# Designing a minibinder against a NifU N-terminal domain protein

The target was the NIF system FeS cluster assembly NifU N-terminal domain-containing protein from Planctomycetota.

Target sequence: MPSEEEFYQEHILDHYEDPFHRGHLAEATHAHEDKNPLCGDVVRIELALDDDGKIKNVYFNGDGCVISQASASMLIEEMYGKTVDDVKNFTAEEMLNLYGPRLTPNRQKCCLLSWKVLQSAVHSPLTTDN

Starting binder sequence: PKLAASELFRLFVKIAIRLKEEGKTFFFEEAKKRILKMLEDHPEKSYKRIERLINNVISRLLN

Predicted starting complex, target first:
């Protein structure tokens, strides 16, 4: 029987190698980008929110370590089709549990980068002058 | 009320571990069966990630 950590590693590698919605969202209504200054990881999240606050579509992009990129993929897959209220109620602790294995404090910062970006993105409408 | 593929994979792992601890034979195949039954209730959901993850785990343990 493989260890619980071996199961988590398969999940992490799958999201790293075949990420959910990595790219750009042309019809995005909200976006945010941030980086982890300690390691230089970058995550940007682009959302299309409707008038009811539903996430109709979401994409991420960036560059960085396996932790930051795989966790970003896991996060936006989880939040796809949910509401802004669901995002606001999704805690940092729940994000660490979504990722899986226990992390050192510095590695937790890599995992939580996308979570922080998403929390900011739902409050960051893109300005249009049409 | 949709379940992400990552949640379904974690549930598969939990069920398989519990069945093994209960002494069941074929605990991975039974866990897979239960997860696939849940997907029948949500036919619009993408299977690609969850099916790949389950098959990879089963392949590594049975081969």
């Amino acid at each position: 029987m493989p260890s619980e950590e071996e199961f988590y590693q398969e999940h992490i590698l799958d999201h790293y190698e075949d990420p959910f919605h990595r790219g750009h969202l042309a019809e995005a209504t909200h976006a945010h980008e941030d980086k982890n200054p300690l390691c230089g990881d970058v995550v940007r999240i682009e959302l299309a929110l409707d008038d009811d606050g539903k996430i109709k579509n979401v994409y991420f992009n960036g560059d960085g370590c396996v932790i930051s990129q795989a966790s970003a993929s896991m996060l936006i897959e989880e939040m796809y089709g949910k509401t802004v209220d669901d995002v606001k109620n999704f805690t940092a602790e729940e994000m660490l549990n979504l990722y899986g294995p226990r992390l050192t404090p510095n590695r937790q910062k890599c995992c939580l980068l996308s979570w922080k970006v998403l929390q900011s993105a739902v409050h960051s409408p893109l300005t249009t002058d049409n | 009320p949709k379940l992400a593929a990552s949640e379904l994979f974690r549930l598969f792992v939990k069920i398989a571990i519990r069945l093994k601890e209960e002494g069941k034979t074929f605990f991975f195949e039974e866990a897979k069966k239960r997860i696939l039954k849940m997907l029948e209730d949500h036919p619009e959901k993408s299977y690609k990630r969850i099916e790949r993850l389950i098959n990879n785990v089963i392949s590594r343990l049975l081969n």

Binding was never measured; every structure and outcome described here is a computed prediction.

## Design 1: A4->S

The replacement A4->S, in a binder loop, made the modelled interaction stronger. The starting binder could not be placed reliably on the target, whereas this design could, although S4 only grazed target E78. So faint a contact did not explain the gain. The design became the incumbent, the best so far and the basis for further replacements.

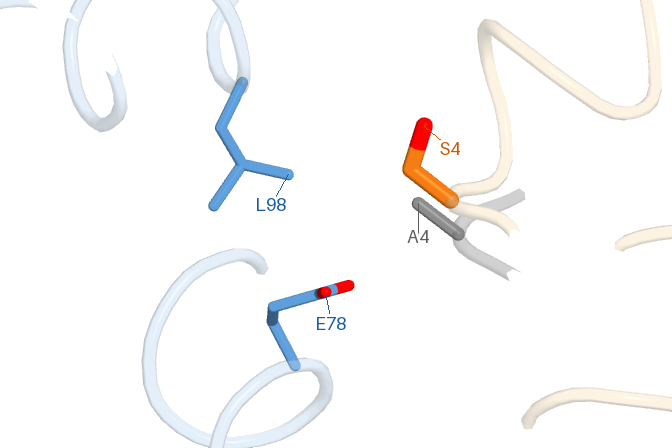
A4->S near target E78 and L98, with the old binder laid onto the new pose, the old side chain gray, the new one orange and target residues blue. Only one of the repeated predictions is pictured each time, with dashes for its possible hydrogen bonds; the description keeps to bonds found in a majority of the models.

## Design 2: R52->F

With R52->F in helix 3, the design was expected to be a far weaker binder. Binder R52 had formed salt bridges with target D14 and D18, and without it no dependable binding arrangement emerged. Phenylalanine cannot pair with carboxylates, so the loss of charge pairing was the likely cause. R52 was retained.

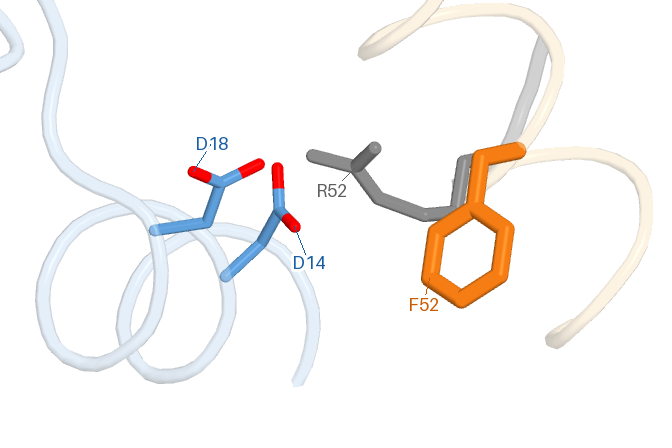
R52->F beside target D14 and D18.

## Design 3: F9->V, F28->Q and V57->R

Together, F9->V, F28->Q and V57->R made the modelled interaction much weaker. Each binder helix had supplied one of these residues: F9 lay against target P2 and F7, F28 against target M1 and P2, and V57 against target P2 and E10. Smaller or polar side chains probably disrupted this largely nonpolar packing, though no single replacement could be blamed. The binder's placement became uncertain, and the incumbent stood.

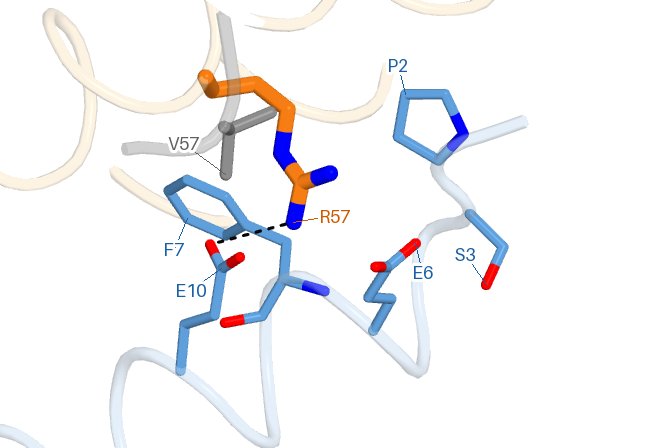
V57->R with target P2, F7 and E10.

## Design 4: R10->N and R49->D

The design carrying R10->N and R49->D was expected to bind far more weakly and was discarded. In helix 1, binder R10 had paired with target E4. In helix 3, binder R49 had formed salt bridges with target D14 and E77, hydrogen-bonded to the backbone of D14 and D18, and both packed against and hydrogen-bonded to H15. Aspartate would bring negative charge into this acidic site, a plausible reason why no reliable complex was predicted, although losing R10 may have contributed.

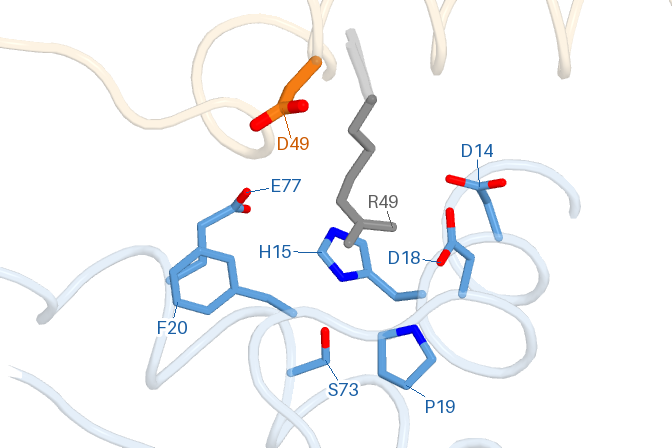
R49->D among target D14, H15, D18 and E77.

## Design 5: K45->Y and R49->N

The modelled interaction weakened sharply with K45->Y and R49->N, and neither was kept. Binder K45, also in helix 3, had made a salt bridge to target D18, bonded to the P19 backbone and rested against F20. Both new residues could donate hydrogen bonds, yet the binder found no settled position, suggesting that this patch needed positive charge or longer reach.

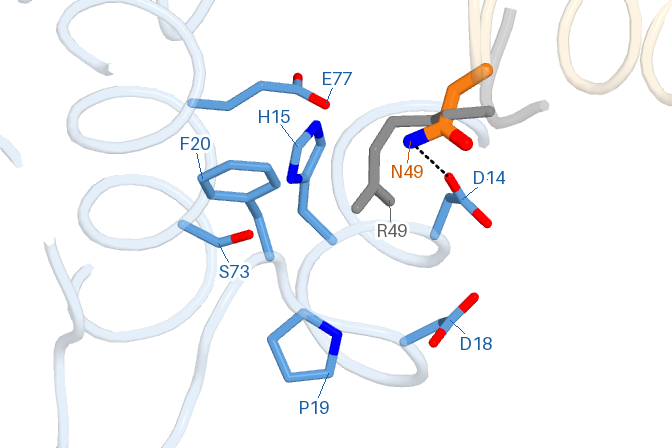
R49->N with target D14, H15, D18 and E77.

## Design 6: S6->F

S6->F, in helix 1, left the modelled interaction about as strong as before. Serine had only brushed target F7 and Y8, while phenylalanine packed against these and against target H11 and G100. Binder A5 and V57 also gained contact with target F7, and binder F9 with target S3. More contact thus brought no clear benefit, and the incumbent kept S6.

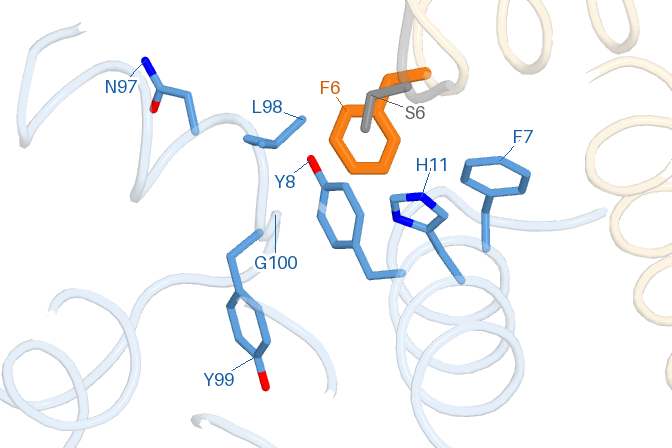
S6->F near target F7, Y8, H11 and G100.

## Design 7: F9->L and R49->K

A much weaker binder was expected from F9->L with R49->K. Both replacements were conservative, but the design could not be docked convincingly and was dropped. Lysine kept the charge of binder R49 while lacking the flat guanidinium group that can hydrogen-bond in several directions, here around target D14, H15, D18 and E77. Shape may therefore have mattered, though removing the binder's F9 ring from target P2 and F7 was another possible cause.

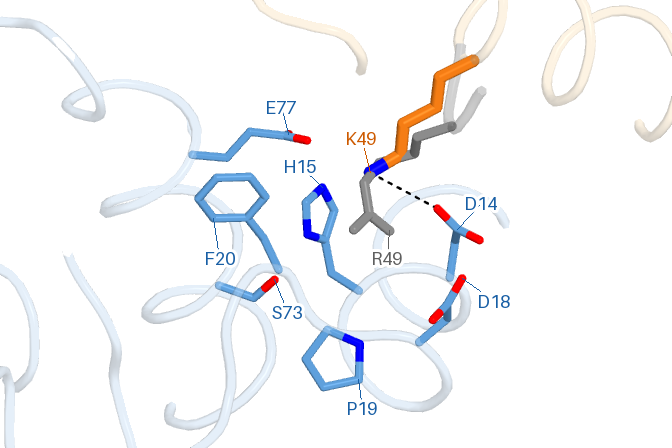
R49->K beside target D14, H15, D18 and E77.

## Design 8: R49->A and L61->F

Combining R49->A with L61->F greatly weakened the modelled interaction, leaving the incumbent in place. Alanine could supply none of the arginine's side-chain bonds. Binder L61, near the end of helix 3, had lain against target M1 and P2; with no trustworthy structure of the new complex, the fit of phenylalanine there could not be judged.

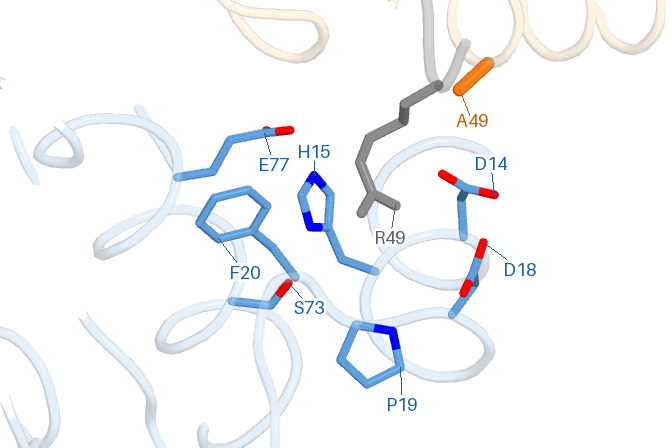
R49->A near target D14, H15, D18 and E77.

## Design 9: I17->F and R60->K

With I17->F and R60->K, the modelled interaction got stronger, and both entered the incumbent. In helix 1, binder I17 had reached only target M1, whereas phenylalanine spread across M1, S3, E4 and F7. In helix 3, binder K60 preserved the salt bridge to target E10 but lost the arginine's packing there.

The binder also shifted. Its S6 met target L98 and bonded to that residue's backbone, its F9 exchanged target P2 for H11, its R10 left target E4, and its A16 left target M1. The broader aromatic surface was a plausible source of the gain, but its effect was not isolated.

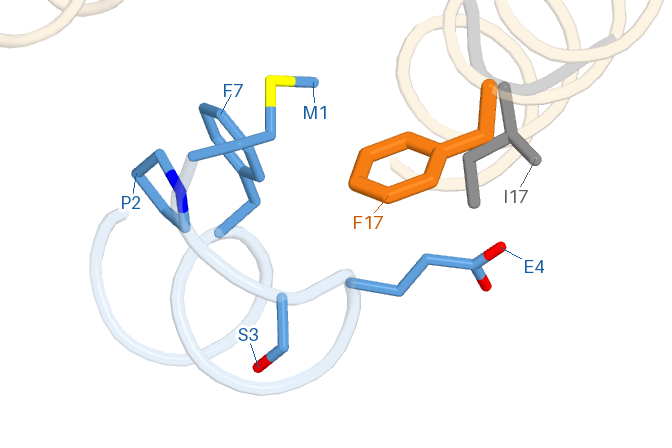
I17->F with target M1, S3, E4 and F7, the old binder laid onto the new pose.

## Design 10: F9->R, R49->H and L62->W

The combination of F9->R, R49->H and L62->W was expected to give a far weaker binder. It put a charge where binder F9 had packed against target F7 and H11, and a shorter, mostly neutral side chain where binder R49 had bridged target D14 and E77. Binder L62 had made no lasting contact. No well-defined complex resulted, the causes could not be separated, and the design was set aside.

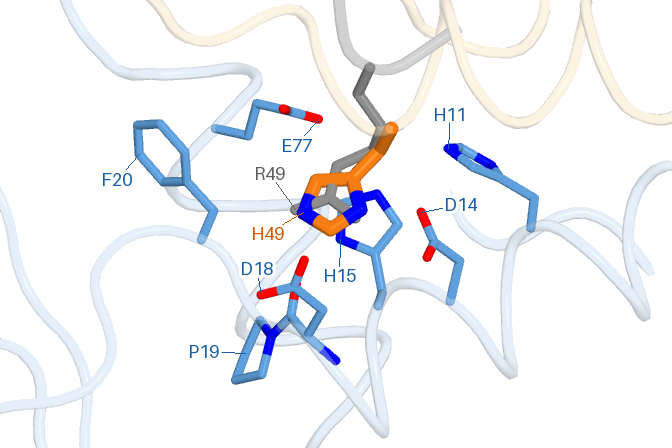
R49->H among target D14, H15, D18 and E77.

## Design 11: R10->L

On its own, R10->L weakened the modelled interaction and was not adopted. Binder R10 had by now settled against target Y8, hydrogen-bonding to the side chain and backbone of N97. Leucine offered only packing, against target Y8, L98 and G100. Binder S4 gained a hydrogen bond to target E78, while binder F17 lost target M1 and binder I50 lost target H11. The new contacts apparently did not compensate for the arginine's charge and polar tip.

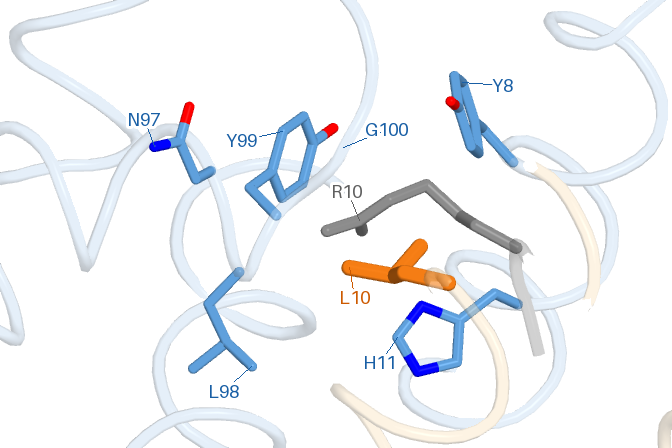
R10->L beside target Y8, N97, L98 and G100.

## Design 12: S6->T and F17->I

S6->T with F17->I left the expected binding strength essentially unchanged, so the incumbent remained. Binder T6 packed against target H11 and L98 but lacked serine's bond to the L98 backbone. Binder I17 held target M1 and E4 while losing S3 and F7. Elsewhere, binder R10 traded its bond to the target N97 side chain for bonds to the L98 and Y99 backbone. Gains may have offset losses, and F17 appeared dispensable in this setting.

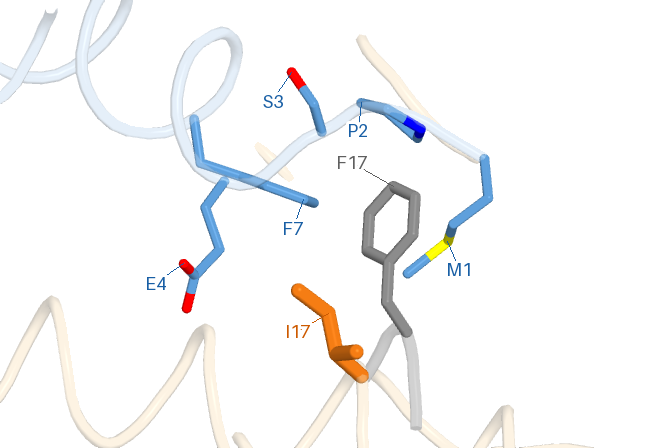
F17->I near target M1, S3, E4 and F7.

## Design 13: R10->Y

The R10->Y design was expected to be a weaker binder, and R10 stayed. Tyrosine packed against target Y8, H11 and G100 and hydrogen-bonded to H11 and the backbone of L98 and Y99, while binder R49 lost its hydrogen bond to target H15. Hydrogen bonding alone therefore seemed insufficient at position 10. Tyrosine and leucine both lacked the positive charge and the link to target N97, either of which might explain their results.

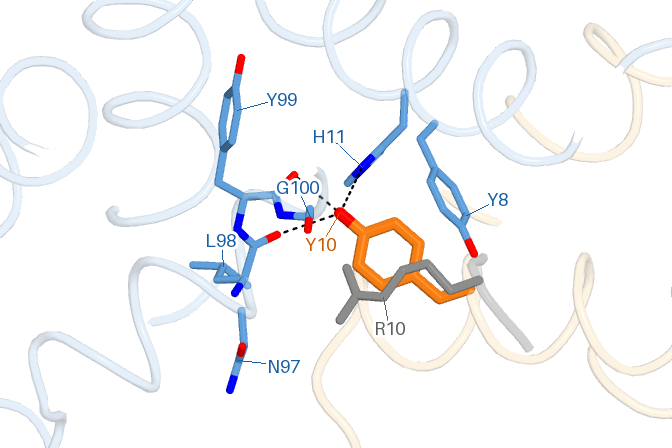
R10->Y with target Y8, H11, N97, L98 and Y99.

## Design 14: S4->R and F28->Y

The modelled interaction got weaker with S4->R and F28->Y, and neither was carried forward. Binder R4 formed a salt bridge with target E78, which serine had hardly reached, but binder Y28 kept only target M1 and lost F7. The binder moved, separating its S6 from target L98 and its F9 from target H11. These losses may have outweighed the new salt bridge and the contacts gained elsewhere.

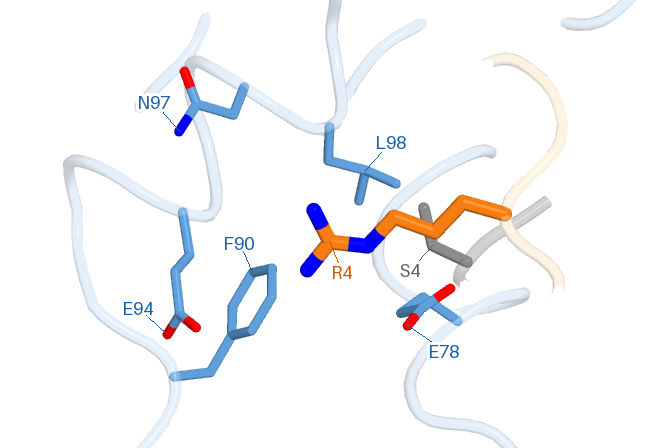
S4->R near target E78 and L98.

## Design 15: K2->R, K33->A and S46->A

A stronger binder was expected from K2->R, K33->A and S46->A, and this design became the incumbent. Binder position 2, in a loop, and position 33, in helix 2, had no persistent target contact before or after. Binder A46 lay against target E77 as serine had. The contacts did not explain the gain, although alanine's preference for helices might have steadied the binder.

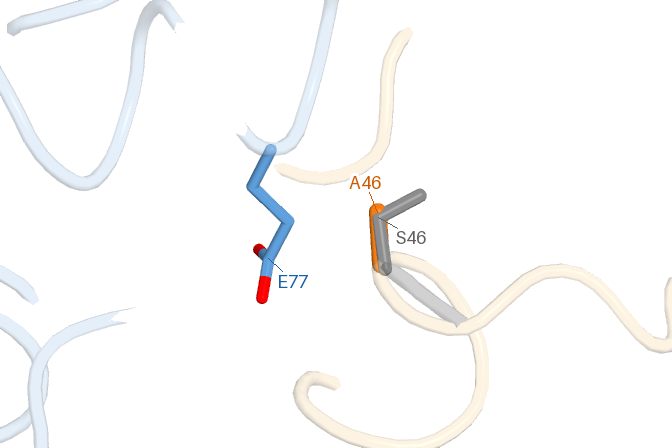
S46->A beside target E77.

## Design 16: S6->A and K60->R

S6->A and K60->R made the modelled interaction far stronger, and both were kept. Binder A6 gave up the bond to the target L98 backbone and only skimmed H11, M74 and L98. Binder R60 maintained the salt bridge with target E10, and packed against target F7 where lysine had packed against E10.

Binder S4 closed on target E78, and binder R10 exchanged its bond to the target N97 side chain for bonds to the L98 and Y99 backbone. That exchange had also occurred in design 12 without net benefit, so it was unlikely to be the whole explanation. Neither replacement could be credited alone.

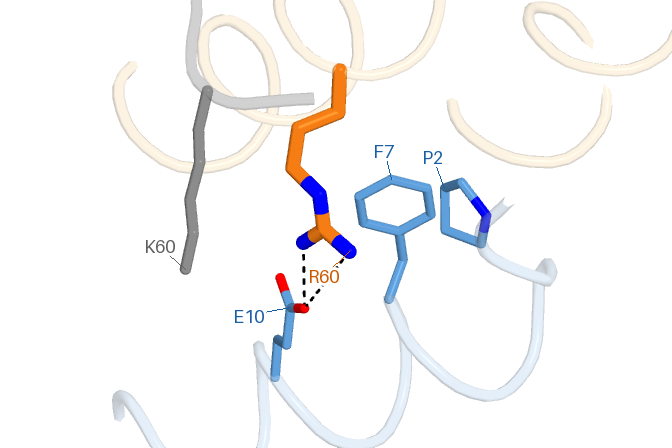
K60->R with target P2, F7 and E10, the old binder laid onto the new pose.

## The resulting binder

Design 16 was the best overall and was expected to be a far stronger binder than the start. It carried K2->R, A4->S, S6->A, I17->F, K33->A and S46->A, with position 60 restored to arginine.

Final binder sequence: PRLSAAELFRLFVKIAFRLKEEGKTFFFEEAKARILKMLEDHPEKAYKRIERLINNVISRLLN

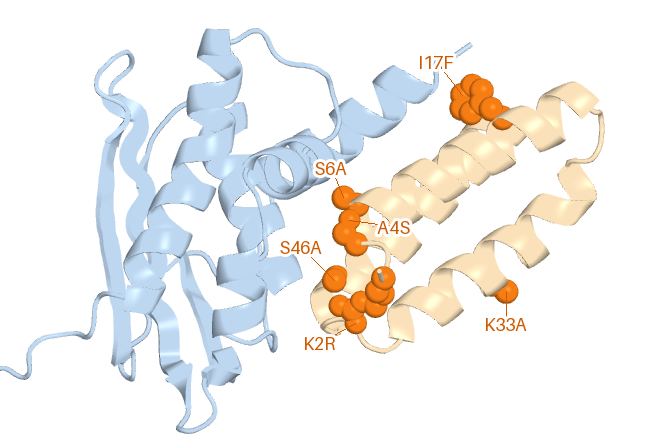
The whole final complex, with the target pale blue, the binder pale orange and side chains that differ from the start as orange spheres.

## What this target wants from a binder

The predictions favored long, positively charged side chains on binder helix 3: K45, R49 and R52 at the acidic patch of target D14, D18 and E77, and R60 at target E10. The evidence was most direct for R52, which was replaced alone. Every design lacking R49 fared far worse, even with lysine there, though each carried other replacements too.

On helix 1, the favored design set nonpolar F9, V13 and F17 around target F7, with R10 lying against target Y8 and bonding to the backbone from N97 to Y99. Small residues sufficed at binder positions 4, 6 and 46.

The predictions argued against removing positive charge opposite the acidic patch, exchanging R10 for leucine or tyrosine, or jointly making binder F9, F28 and V57 smaller or polar. Extra packing or a new salt bridge did not by itself ensure a stronger modelled interaction.